Q: The target is methylthioribulose-1-phosphate dehydratase from Sorangium cellulosum.

Target sequence: MSVRGTSFASFSSVAAELIELSRFCHERGWTPATSGNFSARLGDGSLAITASGRPKGALGVSDIVVVNADGRLTGPSPARPSAETALHCQLYRHSSEIGAVAHTHSRAATVLSRRCAQEGYVTLSGYEVAKALSGMTTHTATVLLPVFVNTQDIRRLAEDVDAFMSAHPPVYGYLIAGHGLYTWGSDIASTIRHIEAIEFMLDCALLEGGLS

Starting minibinder sequence: MSRRERRERLKREAEERFRAALRKTRARFRKLLKKPNGDDDNDDDKERPARLFVKYVRFPLAWFEINMKQAQ

Modelled complex:
Amino acid sequence: MSVRGTSFASFSSVAAELIELSRFCHERGWTPATSGNFSARLGDGSLAITASGRPKGALGVSDIVVVNADGRLTGPSPARPSAETALHCQLYRHSSEIGAVAHTHSRAATVLSRRCAQEGYVTLSGYEVAKALSGMTTHTATVLLPVFVNTQDIRRLAEDVDAFMSAHPPVYGYLIAGHGLYTWGSDIASTIRHIEAIEFMLDCALLEGGLS
Amino acid sequence: MSRRERRERLKREAEERFRAALRKTRARFRKLLKKPNGDDDNDDDKERPARLFVKYVRFPLAWFEINMKQAQ
Repeated sequence: MSVRGTSFASFSSVAAELIELSRFCHERGWTPATSGNFSARLGDGSLAITASGRPKGALGVSDIVVVNADGRLTGPSPARPSAETALHCQLYRHSSEIGAVAHTHSRAATVLSRRCAQEGYVTLSGYEVAKALSGMTTHTATVLLPVFVNTQDIRRLAEDVDAFMSAHPPVYGYLIAGHGLYTWGSDIASTIRHIEAIEFMLDCALLEGGLS
Repeated sequence: MSRRERRERLKREAEERFRAALRKTRARFRKLLKKPNGDDDNDDDKERPARLFVKYVRFPLAWFEINMKQAQ
């Protein structure tokens, strides 16, 4: 463990990247109104996360807040963190390899998670873009996204997701019925790639279901 | 080791990993059914057994079937 030459992600560089991720998603219609939330690890183990109630296409640095691993503010802040911060914290506690988390309310994620809520998962199969997902090793990859019940009890939902992820092989994301998508990556760049690939596949799946 | 023998060994190893994952999720299902969901709940959660079945039985079976088809 030599720390010479080690660099840590600073708040300013991470906040700029989160603002770009948020704008990327908003421009594609995935964060209607003030929906959606995004976070990333900071070098000291705290998290930078988007503030509650802010339009994701027009964030400034003051809209990015810092919380500790338990989701509590680490100092004075002019803004409150996302109401769904506990879901982000669960992911970071689950795996040290997770460096950023994205949550969208796209039409495709919303509709498919409602339609598949009773079945309990959405299957994305046969789409070439799945190869953009980190660790995907087959050209005929199938992605299963579990669907959880929508609730305002965010801590209980985080416990349910944690229990699921502890008992199952890794998943690339999950859906909340009638609500949206959560996905993540090792850093913000890979998270952008993951959200774009998964949203594309969800769009395709929704369109294919409409043709029958 | 021939190319055919190598492919068959990799397939057996993958199947063993998948079967181990199924045993793990089945064990978690049994454990979660034995633990009631909080004593302070005012509403009886009659849908909890069905949700647990979906998550810990149906989901891993779907995952197994997909991965076994791709290993053919």

A: All structures and changes in binding here are predicted, not measured.

Q: The first trial is I66T. The binder's I66, in helix 2, packs against target T142 and L144. Will the swap let it engage the target more strongly?

A: No, far less strongly in the prediction, with no reliable bound pose. Threonine is smaller and more polar, so it probably covers L144 poorly. The starting design remains the running best.

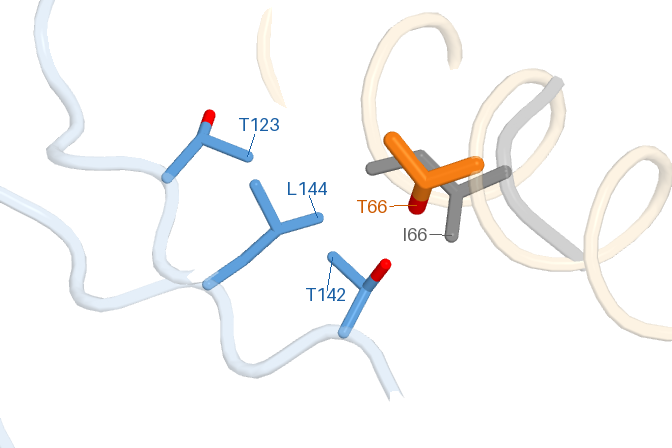
I66T near target T123, T142 and L144, with the old side chain gray, the new one orange and target residues blue. Here and below, any dashes link polar atoms that lie close in one sampled model; the description keeps to bonds found in a majority of the models.

Q: Binder R48, in a loop, has no steady target contact. If the running best acquires R48Y, which way would binding move?

A: Sharply downward, most likely. The binder is no longer confidently placed, which the contacts don't explain. The swap is dropped.

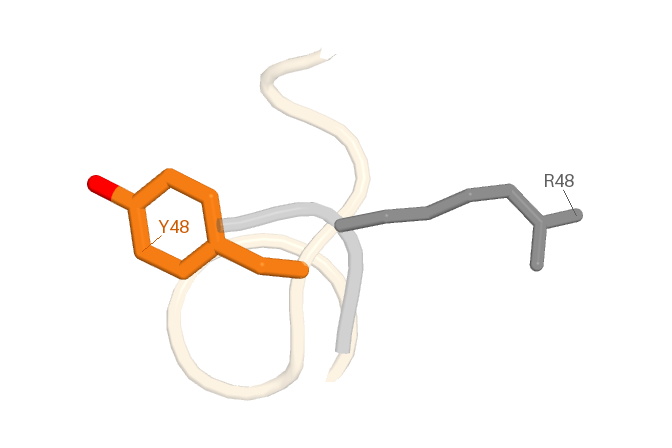
R48Y, with no target residue near enough to draw.

Q: Binder F59, in helix 2, nestles among target Y121, L144, P146, F164 and H168. Where does R48Y+F59Y stand relative to the running best?

A: Far behind in predicted binding, without a dependable pose, so neither stays. A hydroxyl may suit that largely nonpolar patch poorly, but R48Y does similar damage alone.

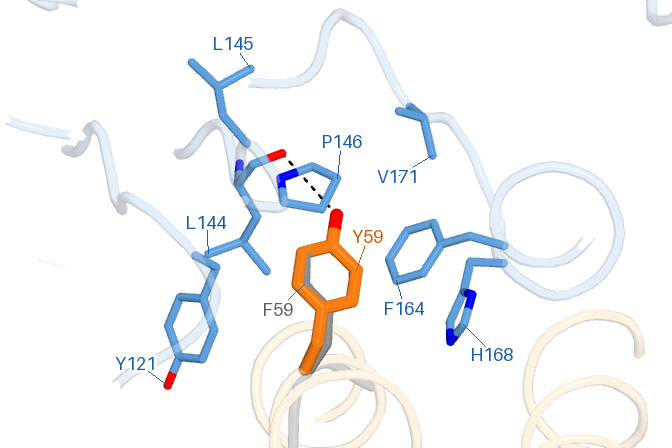
F59Y amid target Y121, L144, P146, F164 and H168.

Q: How does L32R+F59Y change binding? The binder's L32, in helix 1, makes no lasting target contact, while F59 occupies that same patch.

A: It severely erodes predicted binding, leaves the pose uncertain and is discarded. Suspicion of F59Y grows, though a charge replacing leucine could also unsettle the binder's fold.

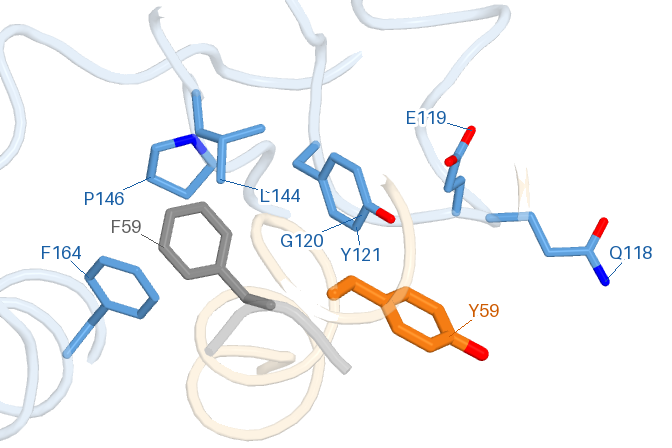
F59Y, with the variant overlaid on the earlier design's pose, near target Y121, L144, P146 and F164.

Q: Binder T25, in helix 1, touches target A167 and H168, and A62, in helix 2, meets target Y121. Is T25D+A62I deleterious?

A: Yes, highly deleterious in the prediction, with no convincing pose. Aspartate may bury a charge, or isoleucine may crowd Y121. The starting design stands.

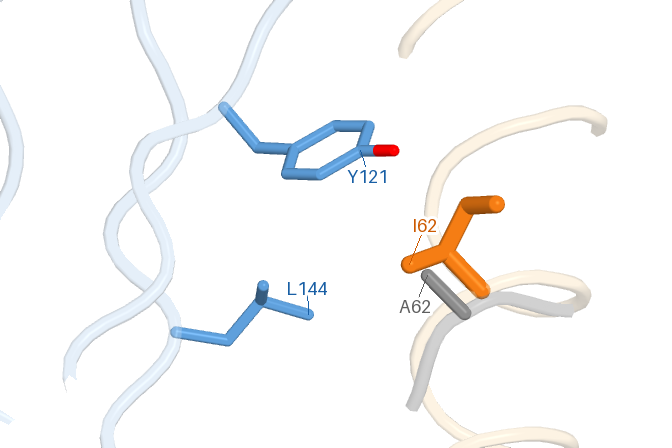
A62I beside target Y121 and L144.

Q: In binder helix 2, Y56 hydrogen-bonds to the backbone of target A163 and F164 and packs against F164, A167 and H168. P60 also touches H168. Will Y56W+P60L strengthen engagement?

A: Yes, predicted binding is stronger, making this the running best. W56 gives up those hydrogen bonds but lies against target A163, F164 and H168, its backbone bonding to H168. L60 keeps the H168 contact. A broader ring may cover more surface, and removing proline may steady the helix, but their effects aren't separated.

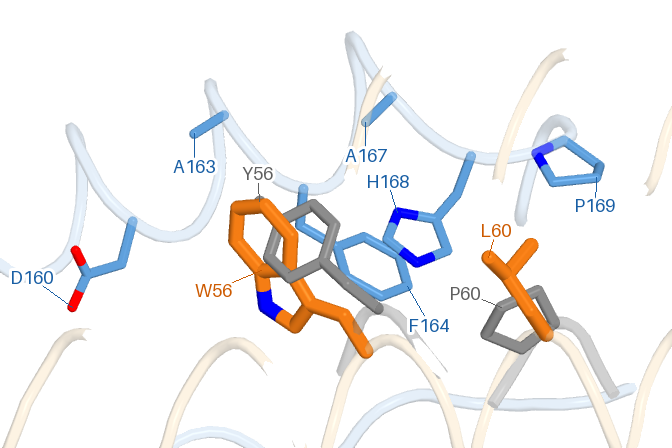
Y56W+P60L near target A163, F164, A167 and H168.

Q: Binder F59 now contacts target L144, P146, F164, H168 and V171, while I66 still meets T142 and L144. Which way would F59L+I66L move binding?

A: Steeply downward, most likely, and no pose is trustworthy. Both stay hydrophobic, so shape probably matters: leucine lacks phenylalanine's flat ring and branches differently from isoleucine. Neither is kept.

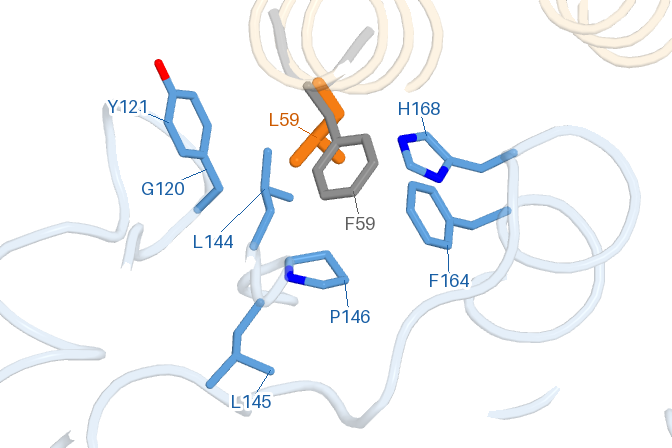
F59L among target L144, P146, F164 and H168.

Q: Binder T25 now only grazes target A167 and H168, and L60 rests on H168. Where does T25I+L60G stand?

A: Far behind the running best, as modelled, so it is set aside. I25 packs against target H168, but G60 hardly reaches it. Glycine may loosen helix 2, though the isoleucine could share responsibility.

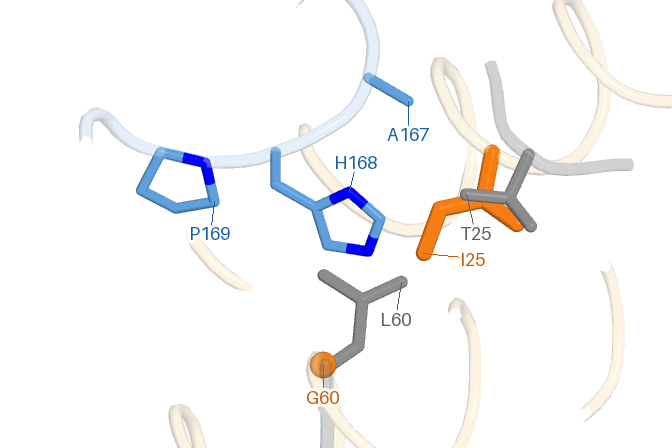
T25I+L60G near target A167, H168 and P169.

Q: Binder R17, in helix 1, just brushes target P170. What does R17Q do to binding?

A: It boosts predicted binding and joins the running best. Q17 merely skims target P169. Elsewhere, binder K55 gains target Q118, while binder R48 and L52 lose target R156 and D160. Trimming positive charge may help, but these contacts offer no clear explanation.

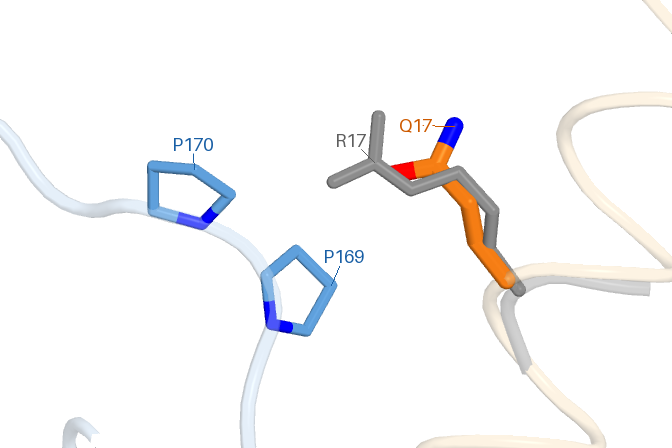
R17Q near target P169 and P170.

Q: In helix 2, binder Q70 touches target T140 and hydrogen-bonds to T142, and I66 packs against T142 and L144. Is I66L+Q70M deleterious?

A: Yes, predicted binding falls a long way, and both are dropped. L66 retains target T142 but loses L144, and M70 touches T140 without the bond to T142. Either loss could matter.

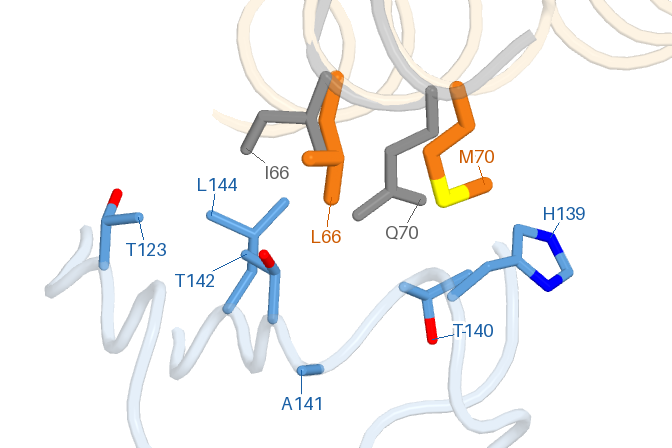
I66L+Q70M beside target T140, T142 and L144.

Q: Binder R28, in helix 1, leans on target A163, while loop residue E47 has no regular contact. Will R28Y+E47P make the binder engage more strongly?

A: Yes, more strongly by prediction, and both enter the running best. Y28 keeps target A163, P47 reaches V149, and binder K46 now meets target R156, despite their like charges. The ring may offer A163 a better nonpolar face, or proline may stiffen the loop against V149.

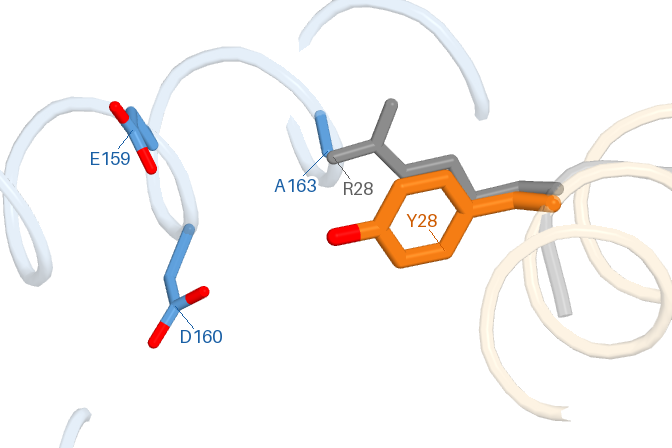
R28Y near target E159, D160 and A163.

Q: Binder Q70 at this point only packs against target T140. Which way would Q70E move binding?

A: Probably nowhere much, so Q70 stays. E70 adds a hydrogen bond to target T140, while binder K46 and K55 lose target R156 and G120. A new bond may bring little when it competes with water.

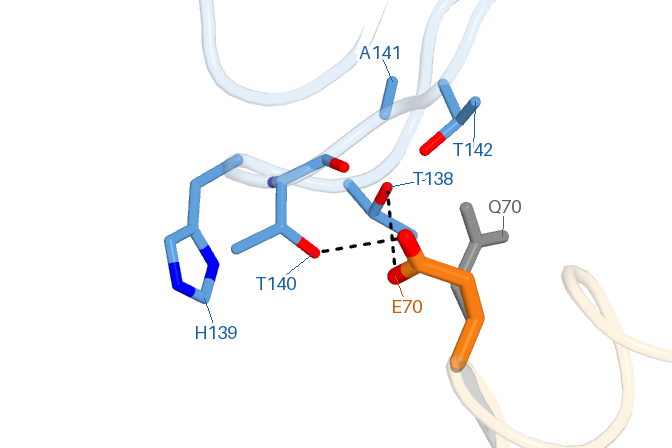
Q70E near target T140 and T142.

Q: Binder A21, in helix 1, lightly touches target A167, H168 and P169, and R48 has no steady partner. Where does A21F+R48Y stand?

A: Behind the running best in the prediction, so neither is adopted. F21 packs against target A167 and H168, while Y48 finds no partner. R48Y, costly alone earlier, may be responsible, leaving A21F's own effect unknown.

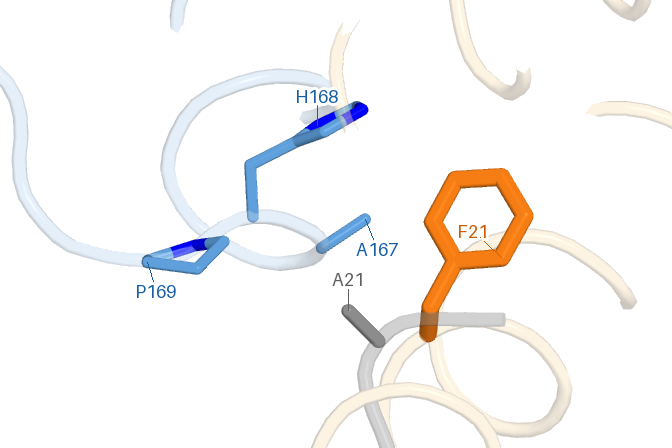
A21F near target A167, H168 and P169.

Q: Binder P47 rests on target V149, and I66 on T142 and L144. How does P47G+I66F change binding?

A: It leaves predicted binding about as is, and the running best is unchanged. G47 loses target V149, whereas F66 keeps both partners and adds T123. Binder R48 forms a salt bridge with target D160 but nears the like-charged R156. Gains and losses may cancel.

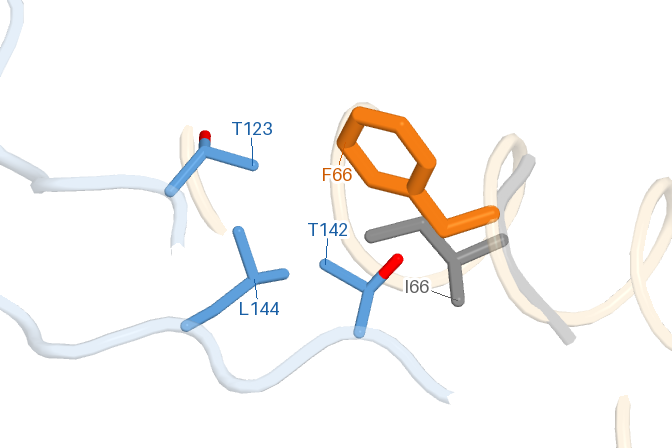
I66F beside target T123, T142 and L144.

Q: Binder W56 packs against target A163, F164 and H168, while L60 now only skims H168 and P169. Is W56Y+L60A deleterious?

A: No, it is predicted to be roughly neutral and isn't carried forward. Y56 keeps those partners, adds target F148 and hydrogen-bonds to D160's backbone. A60 grazes H168. Either ring seems workable, and since alanine and leucine both favor helices, the earlier gain may owe something to removing proline.

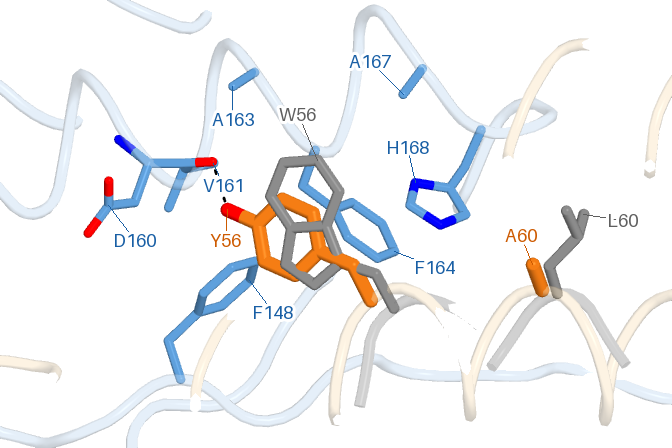
W56Y+L60A near target F148, D160, A163, F164 and H168.

Q: Which design is best overall?

A: The one carrying R17Q+R28Y+E47P+Y56W+P60L, predicted to bind far better than the start, with a confidently modelled interface.

Final sequence: MSRRERRERLKREAEEQFRAALRKTRAYFRKLLKKPNGDDDNDDDKPRPARLFVKWVRFLLAWFEINMKQAQ

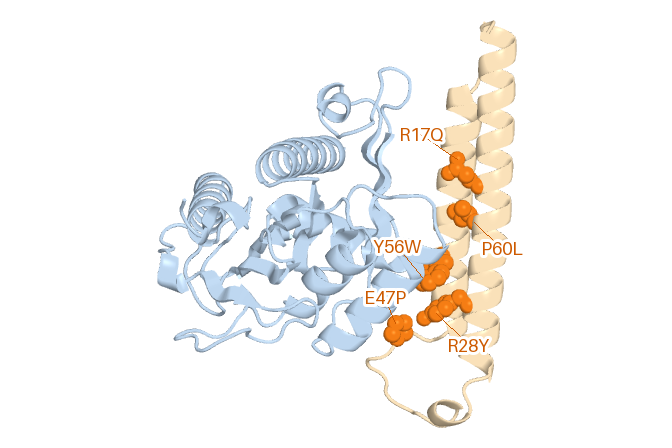
The final complex, with the target pale blue, the binder pale orange and side chains that differ from the start as orange spheres.

Q: What does this target want from a binder?

A: The predictions favor a largely nonpolar face on binder helix 2. It centers on phenylalanine at 59, against target Y121, L144, P146, F164, H168 and V171, with tryptophan or tyrosine at 56 over A163, F164 and H168. Position 66 seems to need a hydrophobic side chain that reaches target L144, as isoleucine and phenylalanine do, and 60 a helix-friendly leucine or alanine.

Around that core, they favor binder Q17, the Y28 and P47 pair against target A163 and V149, and glutamine or glutamate at 70 beside target T140.

The clearest swaps to avoid are I66T and R48Y, each predicted to be very costly alone in the starting design. Replacing F59, changing T25, and the swaps L32R, L60G, A62I, I66L and Q70M also look risky, though they appear only in combinations.